Substitutions in a nanobody against a HipA subdomain protein

The target is a HipA N-terminal subdomain 1 domain-containing protein from Bacteroidota.

Target sequence: MLKSLKKIFSNTSLNNTNEKFNLSSSKEEHVFVLKYNNHLIGTLKYFNNEWVFYYSDWFKNQNEFRHLLEFPNKEKEYKTKELWPFFSNRIPSIKQPKMQVYLEENANKVNTVDLLEKFGTYSVNNPYKLELAL

Starting nanobody, numbered sequentially rather than by an antibody scheme: QVQLVESGGGLVQPRGSLRLSCAASGFTSSIYLTSWYRQAPGKEREMVSTISRNRRNINYSDSVKGRFTISRDNAKNTVYLHMNSLKPEDTAVYYCNAVADRKDPWGQGTQVTVSS

Co-folded model of the target and the binder:
Amino acid sequence: MLKSLKKIFSNTSLNNTNEKFNLSSSKEEHVFVLKYNNHLIGTLKYFNNEWVFYYSDWFKNQNEFRHLLEFPNKEKEYKTKELWPFFSNRIPSIKQPKMQVYLEENANKVNTVDLLEKFGTYSVNNPYKLELAL
Amino acid sequence: QVQLVESGGGLVQPRGSLRLSCAASGFTSSIYLTSWYRQAPGKEREMVSTISRNRRNINYSDSVKGRFTISRDNAKNTVYLHMNSLKPEDTAVYYCNAVADRKDPWGQGTQVTVSS
């Protein structure tokens, strides 16, 4: 069970067979907004099997707010194949009942974007709210 | 290059209603999130309501919850704020804001005045 969930996360939650069969799939973009007290902090995008994070203009102009640990350069656009722990740690472990219920209801097509939308809004480790906007 | 234009502000009696419009133009397909903010004299600008492009995430501040409704018409690239049961405390300049791809444009604002 834990290895199944790790495989899902490692593949950015997409079934390899489905992605390969859908080589002509549209360039679907998924966009999350990261907020604090209704201020936009940054944008997290998933497109073409890649995660992208960048800070908002508002946040770049704030001298009083420290950068996030994983994103020390406020001017940089960060890219990765595997979702950063700042975001992925918002997804419950497979042992939690709410995750087990969700997996039972959606087992065939569980991907990281869906998990992050379902479970990732709040974090116990920081006050930043993450919401799917696209 | 997304532009936002608010309209629909005005003078209204207490317990009255008003509908604000935020019309977007330019590369509107780049807009992910649209919000209404307001700023009363001597106060900081505060969020009123937010609606995501997919309409699945809608938020209201506690001060307007139950009285205001945000909605979006994607065909017209317009976001609405339906304000009901208006109070003198709702008097403010109302601003539209969008989170777009790498840009966060603001409108110029529209004045709402609720007579005391």
């Amino acid at each position: 069970m834990l290895k199944s969930l790790k495989k899902i996360f490692s593949n950015t939650s997409l079934n390899n067979t489905n992605e390969k069969f859908n080589l002509s799939s549209s360039k679907e973009e998924h966009v999350f907004v990261l907020k604090y007290n209704n201020h936009l902090i940054g944008t997290l995008k998933y497109f073409n099997n890649e995660w992208v994070f960048y800070y908002s203009d508002w946040f770049k102009n704030q001298n009083e707010f420290r950068h996030l640990l994983e994103f020390p350069n406020k001017e940089k656009e960060y890219k990765t194949k595997e979702l950063w722990p700042f975001f992925s740690n918002r997804i419950p472990s497979i042992k939690q009942p709410k995750m087990q219920v969700y997996l039972e209801e959606n087992a065939n097509k569980v991907n990281t974007v869906d998990l992050l939308e379902k479970f990732g809004t709040y974090s116990v480790n920081n006050p930043y709210k993450l919401e799917l906007a696209l | 290059q997304v532009q936002l234009v608010e309209s629909g502000g005005g003078l209204v009696q207490p317990r009255g209603s008003l509908r604000l419009s935020c019309a977007a133009s330019g590369f509107t397909s780049s807009i992910y999130l649209t919000s209404w903010y307001r700023q009363a004299p001597g106060k900081e600008r505060e969020m009123v309501s937010t609606i995501s492009r997919n309409r699945r995430n809608i938020n209201y501040s506690d001060s307007v919850k139950g009285r205001f409704t945000i909605s979006r018409d994607n065909a017209k690239n317009t976001v609405y704020l339906h304000m009901n049961s208006l109070k003198p405390e709702d008097t403010a300049v109302y601003y539209c804001n969008a989170v777009a791809d790498r840009k966060d444009p603001w409108g110029q604002g529209t004045q709402v005045t609720v007579s005391s």

All structures and binding effects described here are computed, not measured.

The first variant combines N57V in the binder's CDR2 with R102V in CDR3. Asn57 hydrogen-bonds to the backbone of target Leu132, while Arg102 lies against target Tyr54, bonds to it through its own backbone, and forms a salt bridge with Glu77, close to the like-charged Lys45. The pair is predicted to diminish binding sharply. No reliable bound arrangement emerges. Valine cannot replace either side chain's polar contacts, so either loss could be responsible.

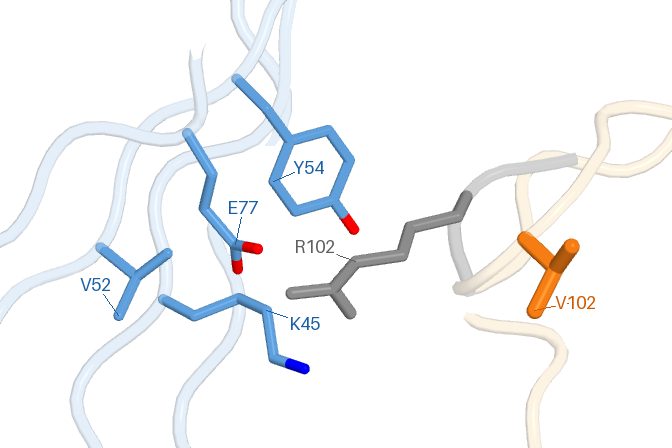
R102V, overlaid on the earlier pose near target Lys45, Tyr54 and Glu77, with the old side chain gray, the new one orange and target residues blue. Throughout, dashed lines are the polar contacts of just the one model drawn; the discussion ignores those that don't recur across predictions.

R102L alone, again on the starting design, replaces the arginine that meets target Tyr54 and Glu77. This too greatly diminishes predicted binding, and the binder's placement is uncertain. Leucine offers hydrocarbon without charge, which suggests that packing cannot stand in for the salt bridge.

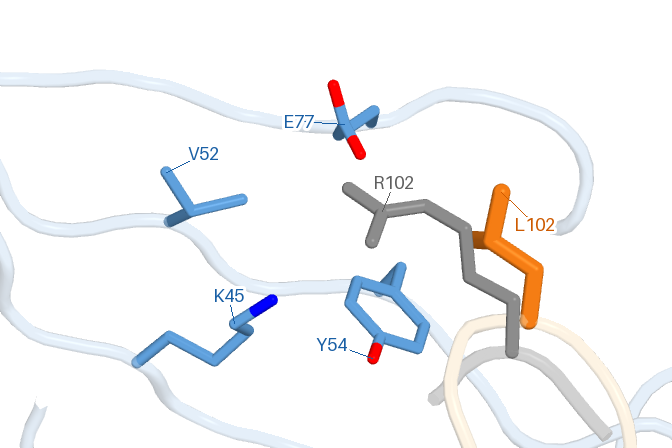
R102L beside target Lys45, Val52, Tyr54 and Glu77.

R56Y replaces a CDR2 arginine paired with Glu117 in a target helix. Predicted binding is about unchanged, and the starting design remains the running best. The tyrosine finds no lasting partner, so this salt bridge appears dispensable.

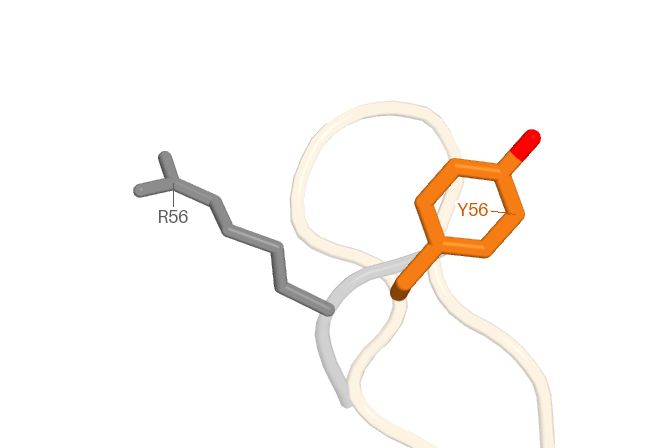
R56Y, with the earlier binder overlaid on the new pose and no target residue near enough to draw.

R53I and N54S alter two CDR2 residues whose backbones hydrogen-bond to that of target Ala133; Arg53 also rests against target Leu134. Together they leave modelled binding much the same and are not kept. Both new residues only graze this strand, and the contacts do not explain why the loosening costs so little.

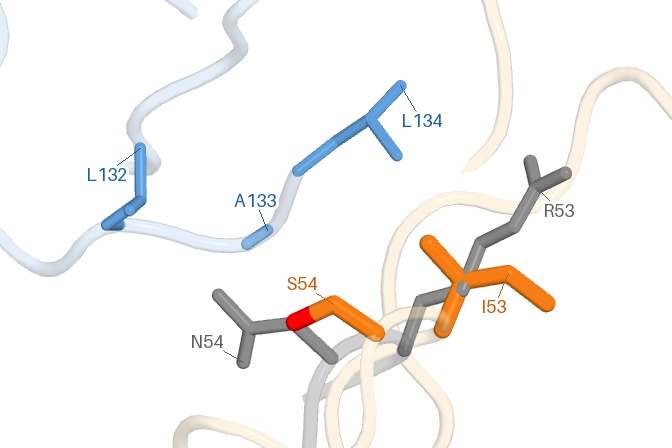
R53I and N54S along target Leu132, Ala133 and Leu134.

The next variant pairs Y32K in CDR1 with R56W. Tyr32 sits against target Val31 and Leu134, and Arg56 reaches target Glu117. Binding is predicted to diminish steeply, with no dependable docking. A charge beside nonpolar strand residues is a plausible cause, although the bulky tryptophan may contribute.

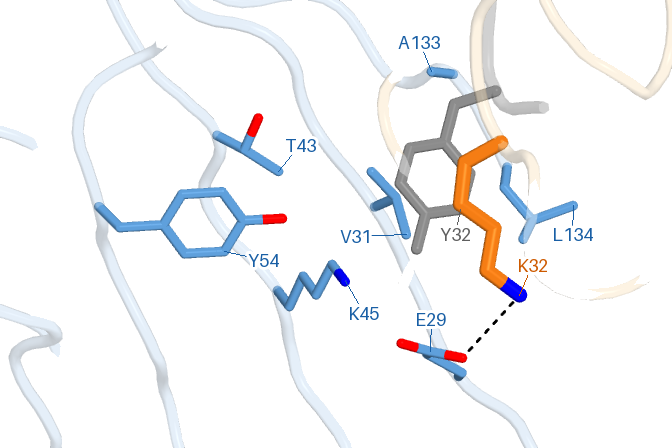
Y32K among target Glu29, Val31, Lys45 and Leu134.

Y32W and D101L change the tyrosine on target Val31 and Leu134 and a CDR3 aspartate that pairs with target Lys45 and hydrogen-bonds to Tyr54. The computed result is greatly diminished binding. The complex is too uncertain to assign contacts. Tryptophan may crowd its site, leucine may leave polar partners unsatisfied, or both.

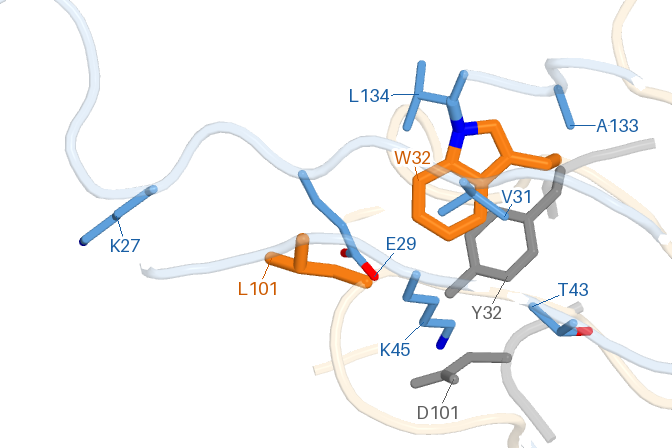
Y32W and D101L near target Val31, Thr43, Lys45 and Leu134.

N59D changes a CDR2 asparagine that only brushes target Lys129 and Glu131. Predicted binding holds level, and the substitution is dropped. Asp59 forms salt bridges with target Lys35 and Lys129 but lies near the negative Glu131, while hydrogen bonds elsewhere are both gained and lost. Repulsion and the cost of shedding water may cancel the attraction.

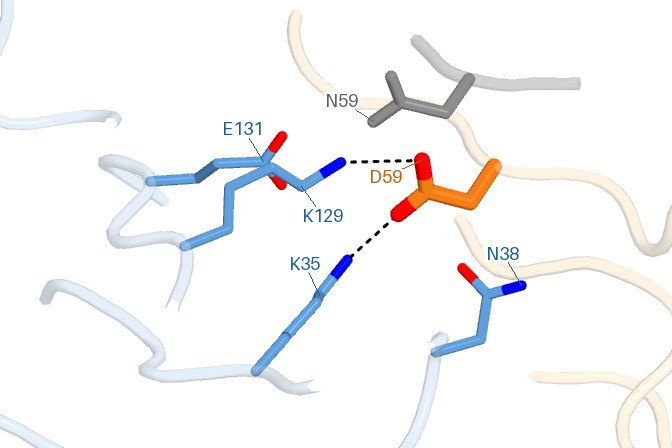
N59D with target Lys35, Asn38, Lys129 and Glu131.

L33F in CDR1 and V99I in CDR3 enlarge two nonpolar residues. Leu33 scarcely reaches target Val33 and Lys35, and Val99 rests on target Leu40. This variant is predicted to boost binding and becomes the running best. Phe33 covers target Val33, Glu131 and Ala133, and Ile99 meets Lys35 as well as Leu40. Binder Tyr32 trades target Leu134 for Val33 and Ala133, while framework contacts with target Asn38 are lost. Fuller packing across the strands probably explains the gain, though neither substitution can be credited alone.

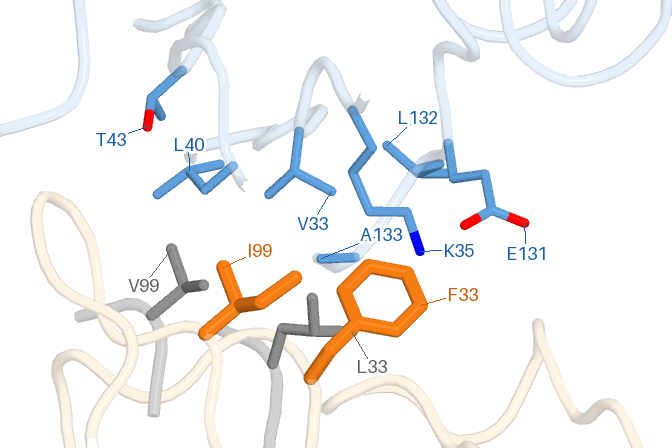
L33F and V99I against target Val33, Lys35, Leu40, Glu131 and Ala133.

On this background, Y32E replaces the ring lying on target Val31, Val33 and Ala133. It is expected to diminish binding severely, and no convincing bound position remains. A carboxylate probably loses the ring's packing and is costly to bury on this nonpolar patch.

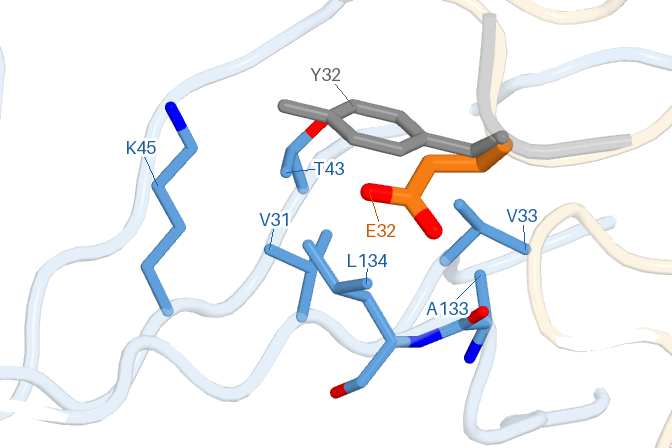
Y32E, overlaid on the earlier pose near target Val31, Val33, Lys45 and Ala133.

N57K exchanges the asparagine bonded to the backbone of target Leu132 for a longer, charged residue. Predicted binding diminishes by a wide margin. Lys57 forms a salt bridge with target Glu131, which apparently fails to repay the lost hydrogen bond here, though the contacts do not explain so large a penalty.

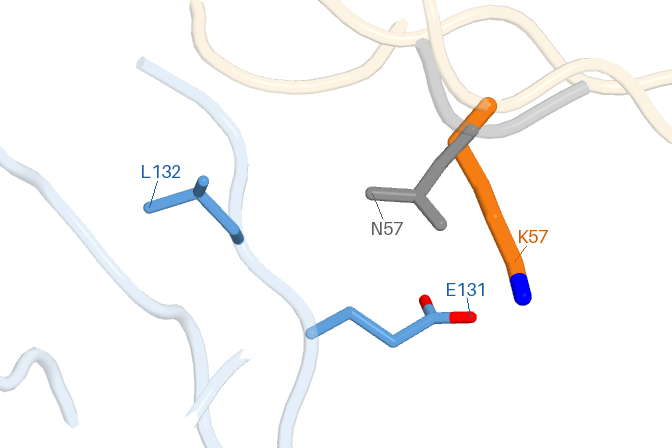
N57K beside target Glu131 and Leu132.

R53L and R55E remove two CDR2 arginines. In the running best, Arg53 only skims target Ala133 and Leu134, and Arg55 has no stable partner. The combination boosts predicted binding, and both substitutions are carried forward. Leu53 lies against target Leu134 and pairs backbone to backbone with Ala133, while Glu55 stays free. Nearby, binder Phe33 gains target Leu132, and binder Asn57 switches to target Glu131. Closer seating on the strand may be the reason, but the reduced positive charge could also matter.

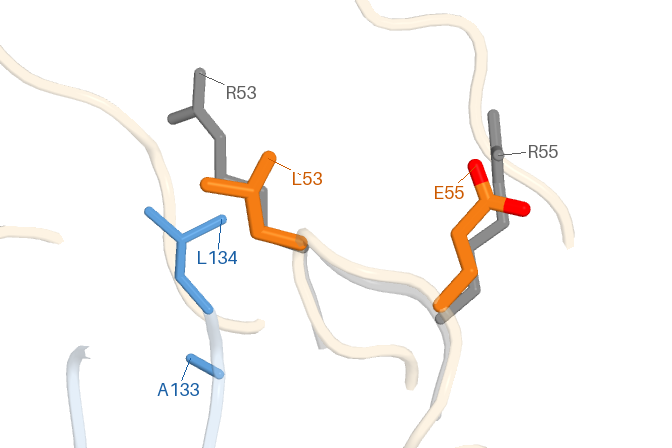
R53L and R55E with target Ala133 and Leu134.

D104Q alters a CDR3 aspartate that touches target Leu40 and hydrogen-bonds to its backbone. A boost in binding is predicted, making this the running best. Gln104 bonds to the backbones of both target Asn38 and Leu40, although binder Tyr37 and Asn57 lose hydrogen bonds to target Asn38 and Glu131, respectively. The longer side chain ends in an amide that both donates and accepts hydrogen bonds, which likely suits exposed backbone.

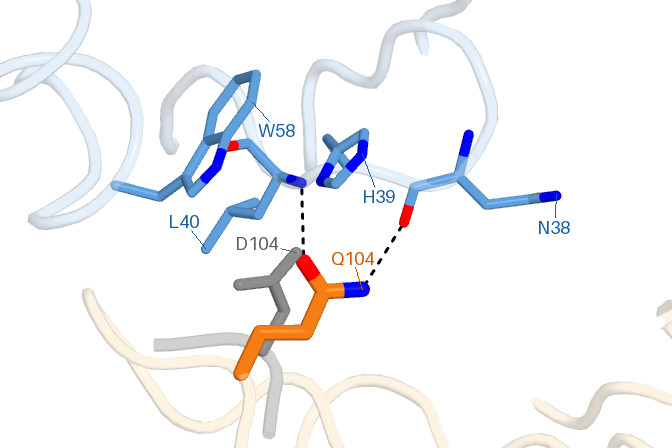
D104Q beside target Asn38, His39, Leu40 and Trp58.

Y32H puts a smaller ring where tyrosine contacts target Val31 and Ala133. Computed binding hardly moves, so tyrosine stays. Histidine keeps both contacts, suggesting that a modest ring suffices and the hydroxyl is unnecessary.

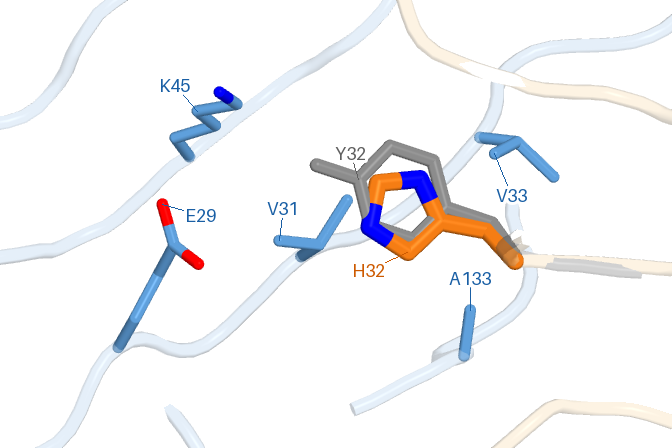
Y32H near target Val31, Val33 and Ala133.

N57R replaces the asparagine that is once more bonded to the backbone of target Leu132. The predicted effect on binding is neutral, and asparagine is retained. Arg57 forms a salt bridge with target Glu131, lies along it, and hydrogen-bonds to Thr121. These extra contacts may compensate where lysine's salt bridge did not, although the surrounding binder also differs.

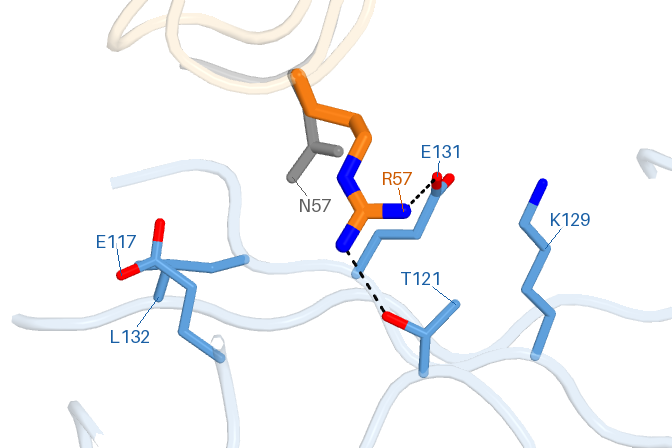
N57R with target Thr121, Glu131 and Leu132.

S52T and L53A change CDR2 neighbours. Ser52 touches target Ala133, while Leu53 bonds to that residue's backbone and rests on Leu134. Together they are predicted to diminish binding markedly. Both keep their Ala133 contacts, but Ala53 no longer reaches Leu134, the binder shifts, and its Phe33 leaves target Glu131 and Ala133. Either threonine's added branch or the loss of leucine's bulk could unseat the loop.

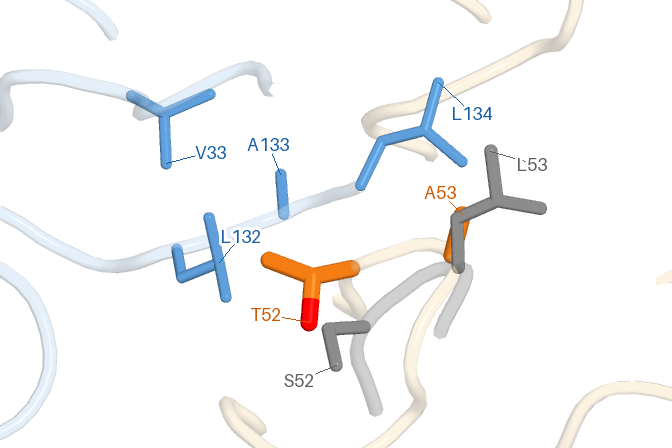
S52T and L53A near target Val33, Leu132, Ala133 and Leu134.

N54I comes with R102I. Asn54 contacts target Ala133 and Leu134, with a backbone bond to the former. Arg102 meets target Tyr54 and Glu77, and now pairs with the backbone of Asp57, near the positive Lys60. Modelled binding is strongly diminished, leaving no trustworthy arrangement to inspect. This fits the other nonpolar replacements of Arg102, though Ile54 may share the blame.

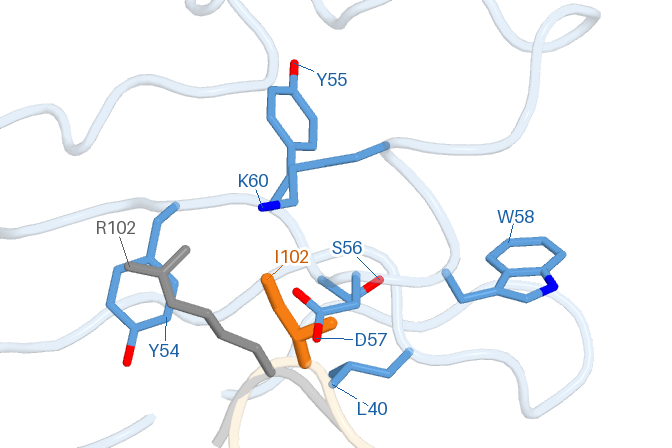
R102I, overlaid on the earlier pose near target Tyr54, Asp57 and Lys60.

The best design overall carries L33F, R53L, R55E, V99I and D104Q. Together they are predicted to boost binding greatly over the start, with a confidently modelled interface.

Final sequence: QVQLVESGGGLVQPRGSLRLSCAASGFTSSIYFTSWYRQAPGKEREMVSTISLNERNINYSDSVKGRFTISRDNAKNTVYLHMNSLKPEDTAVYYCNAIADRKQPWGQGTQVTVSS

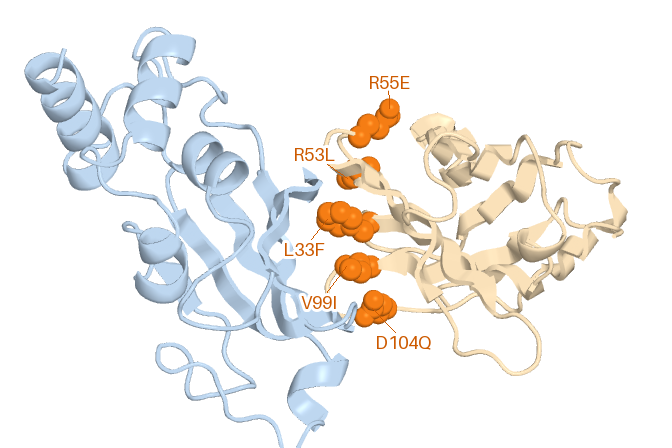
The final complex, with the target pale blue, the binder pale orange and the substituted side chains as orange spheres.

The predictions favor a binder that covers the target's strands with nonpolar side chains and hydrogen-bonds to its exposed backbone. Binder position 32 suits tyrosine or histidine over target Val31 and Ala133. Binder Phe33 and Ile99, favored as a pair, cover target Val33, Leu40 and Glu131 to Ala133. Binder Leu53, favored together with Glu55, sits on target Leu134 and joins binder Asn54 in pairing with that strand's backbone. Amides serve well at binder positions 57 and 104, with asparagine facing target Leu132 and glutamine spanning target Asn38 and Leu40. Position 102 favors arginine against target Tyr54 and Glu77.

The predictions argue against aliphatic residues at binder position 102, glutamate and possibly lysine at 32, lysine at 57, and the pairs S52T with L53A and Y32W with D101L. New salt bridges at 57 or 59 bring no predicted gain, and the one at 56 appears optional, so close packing and backbone hydrogen bonds look more promising here than added charge pairs.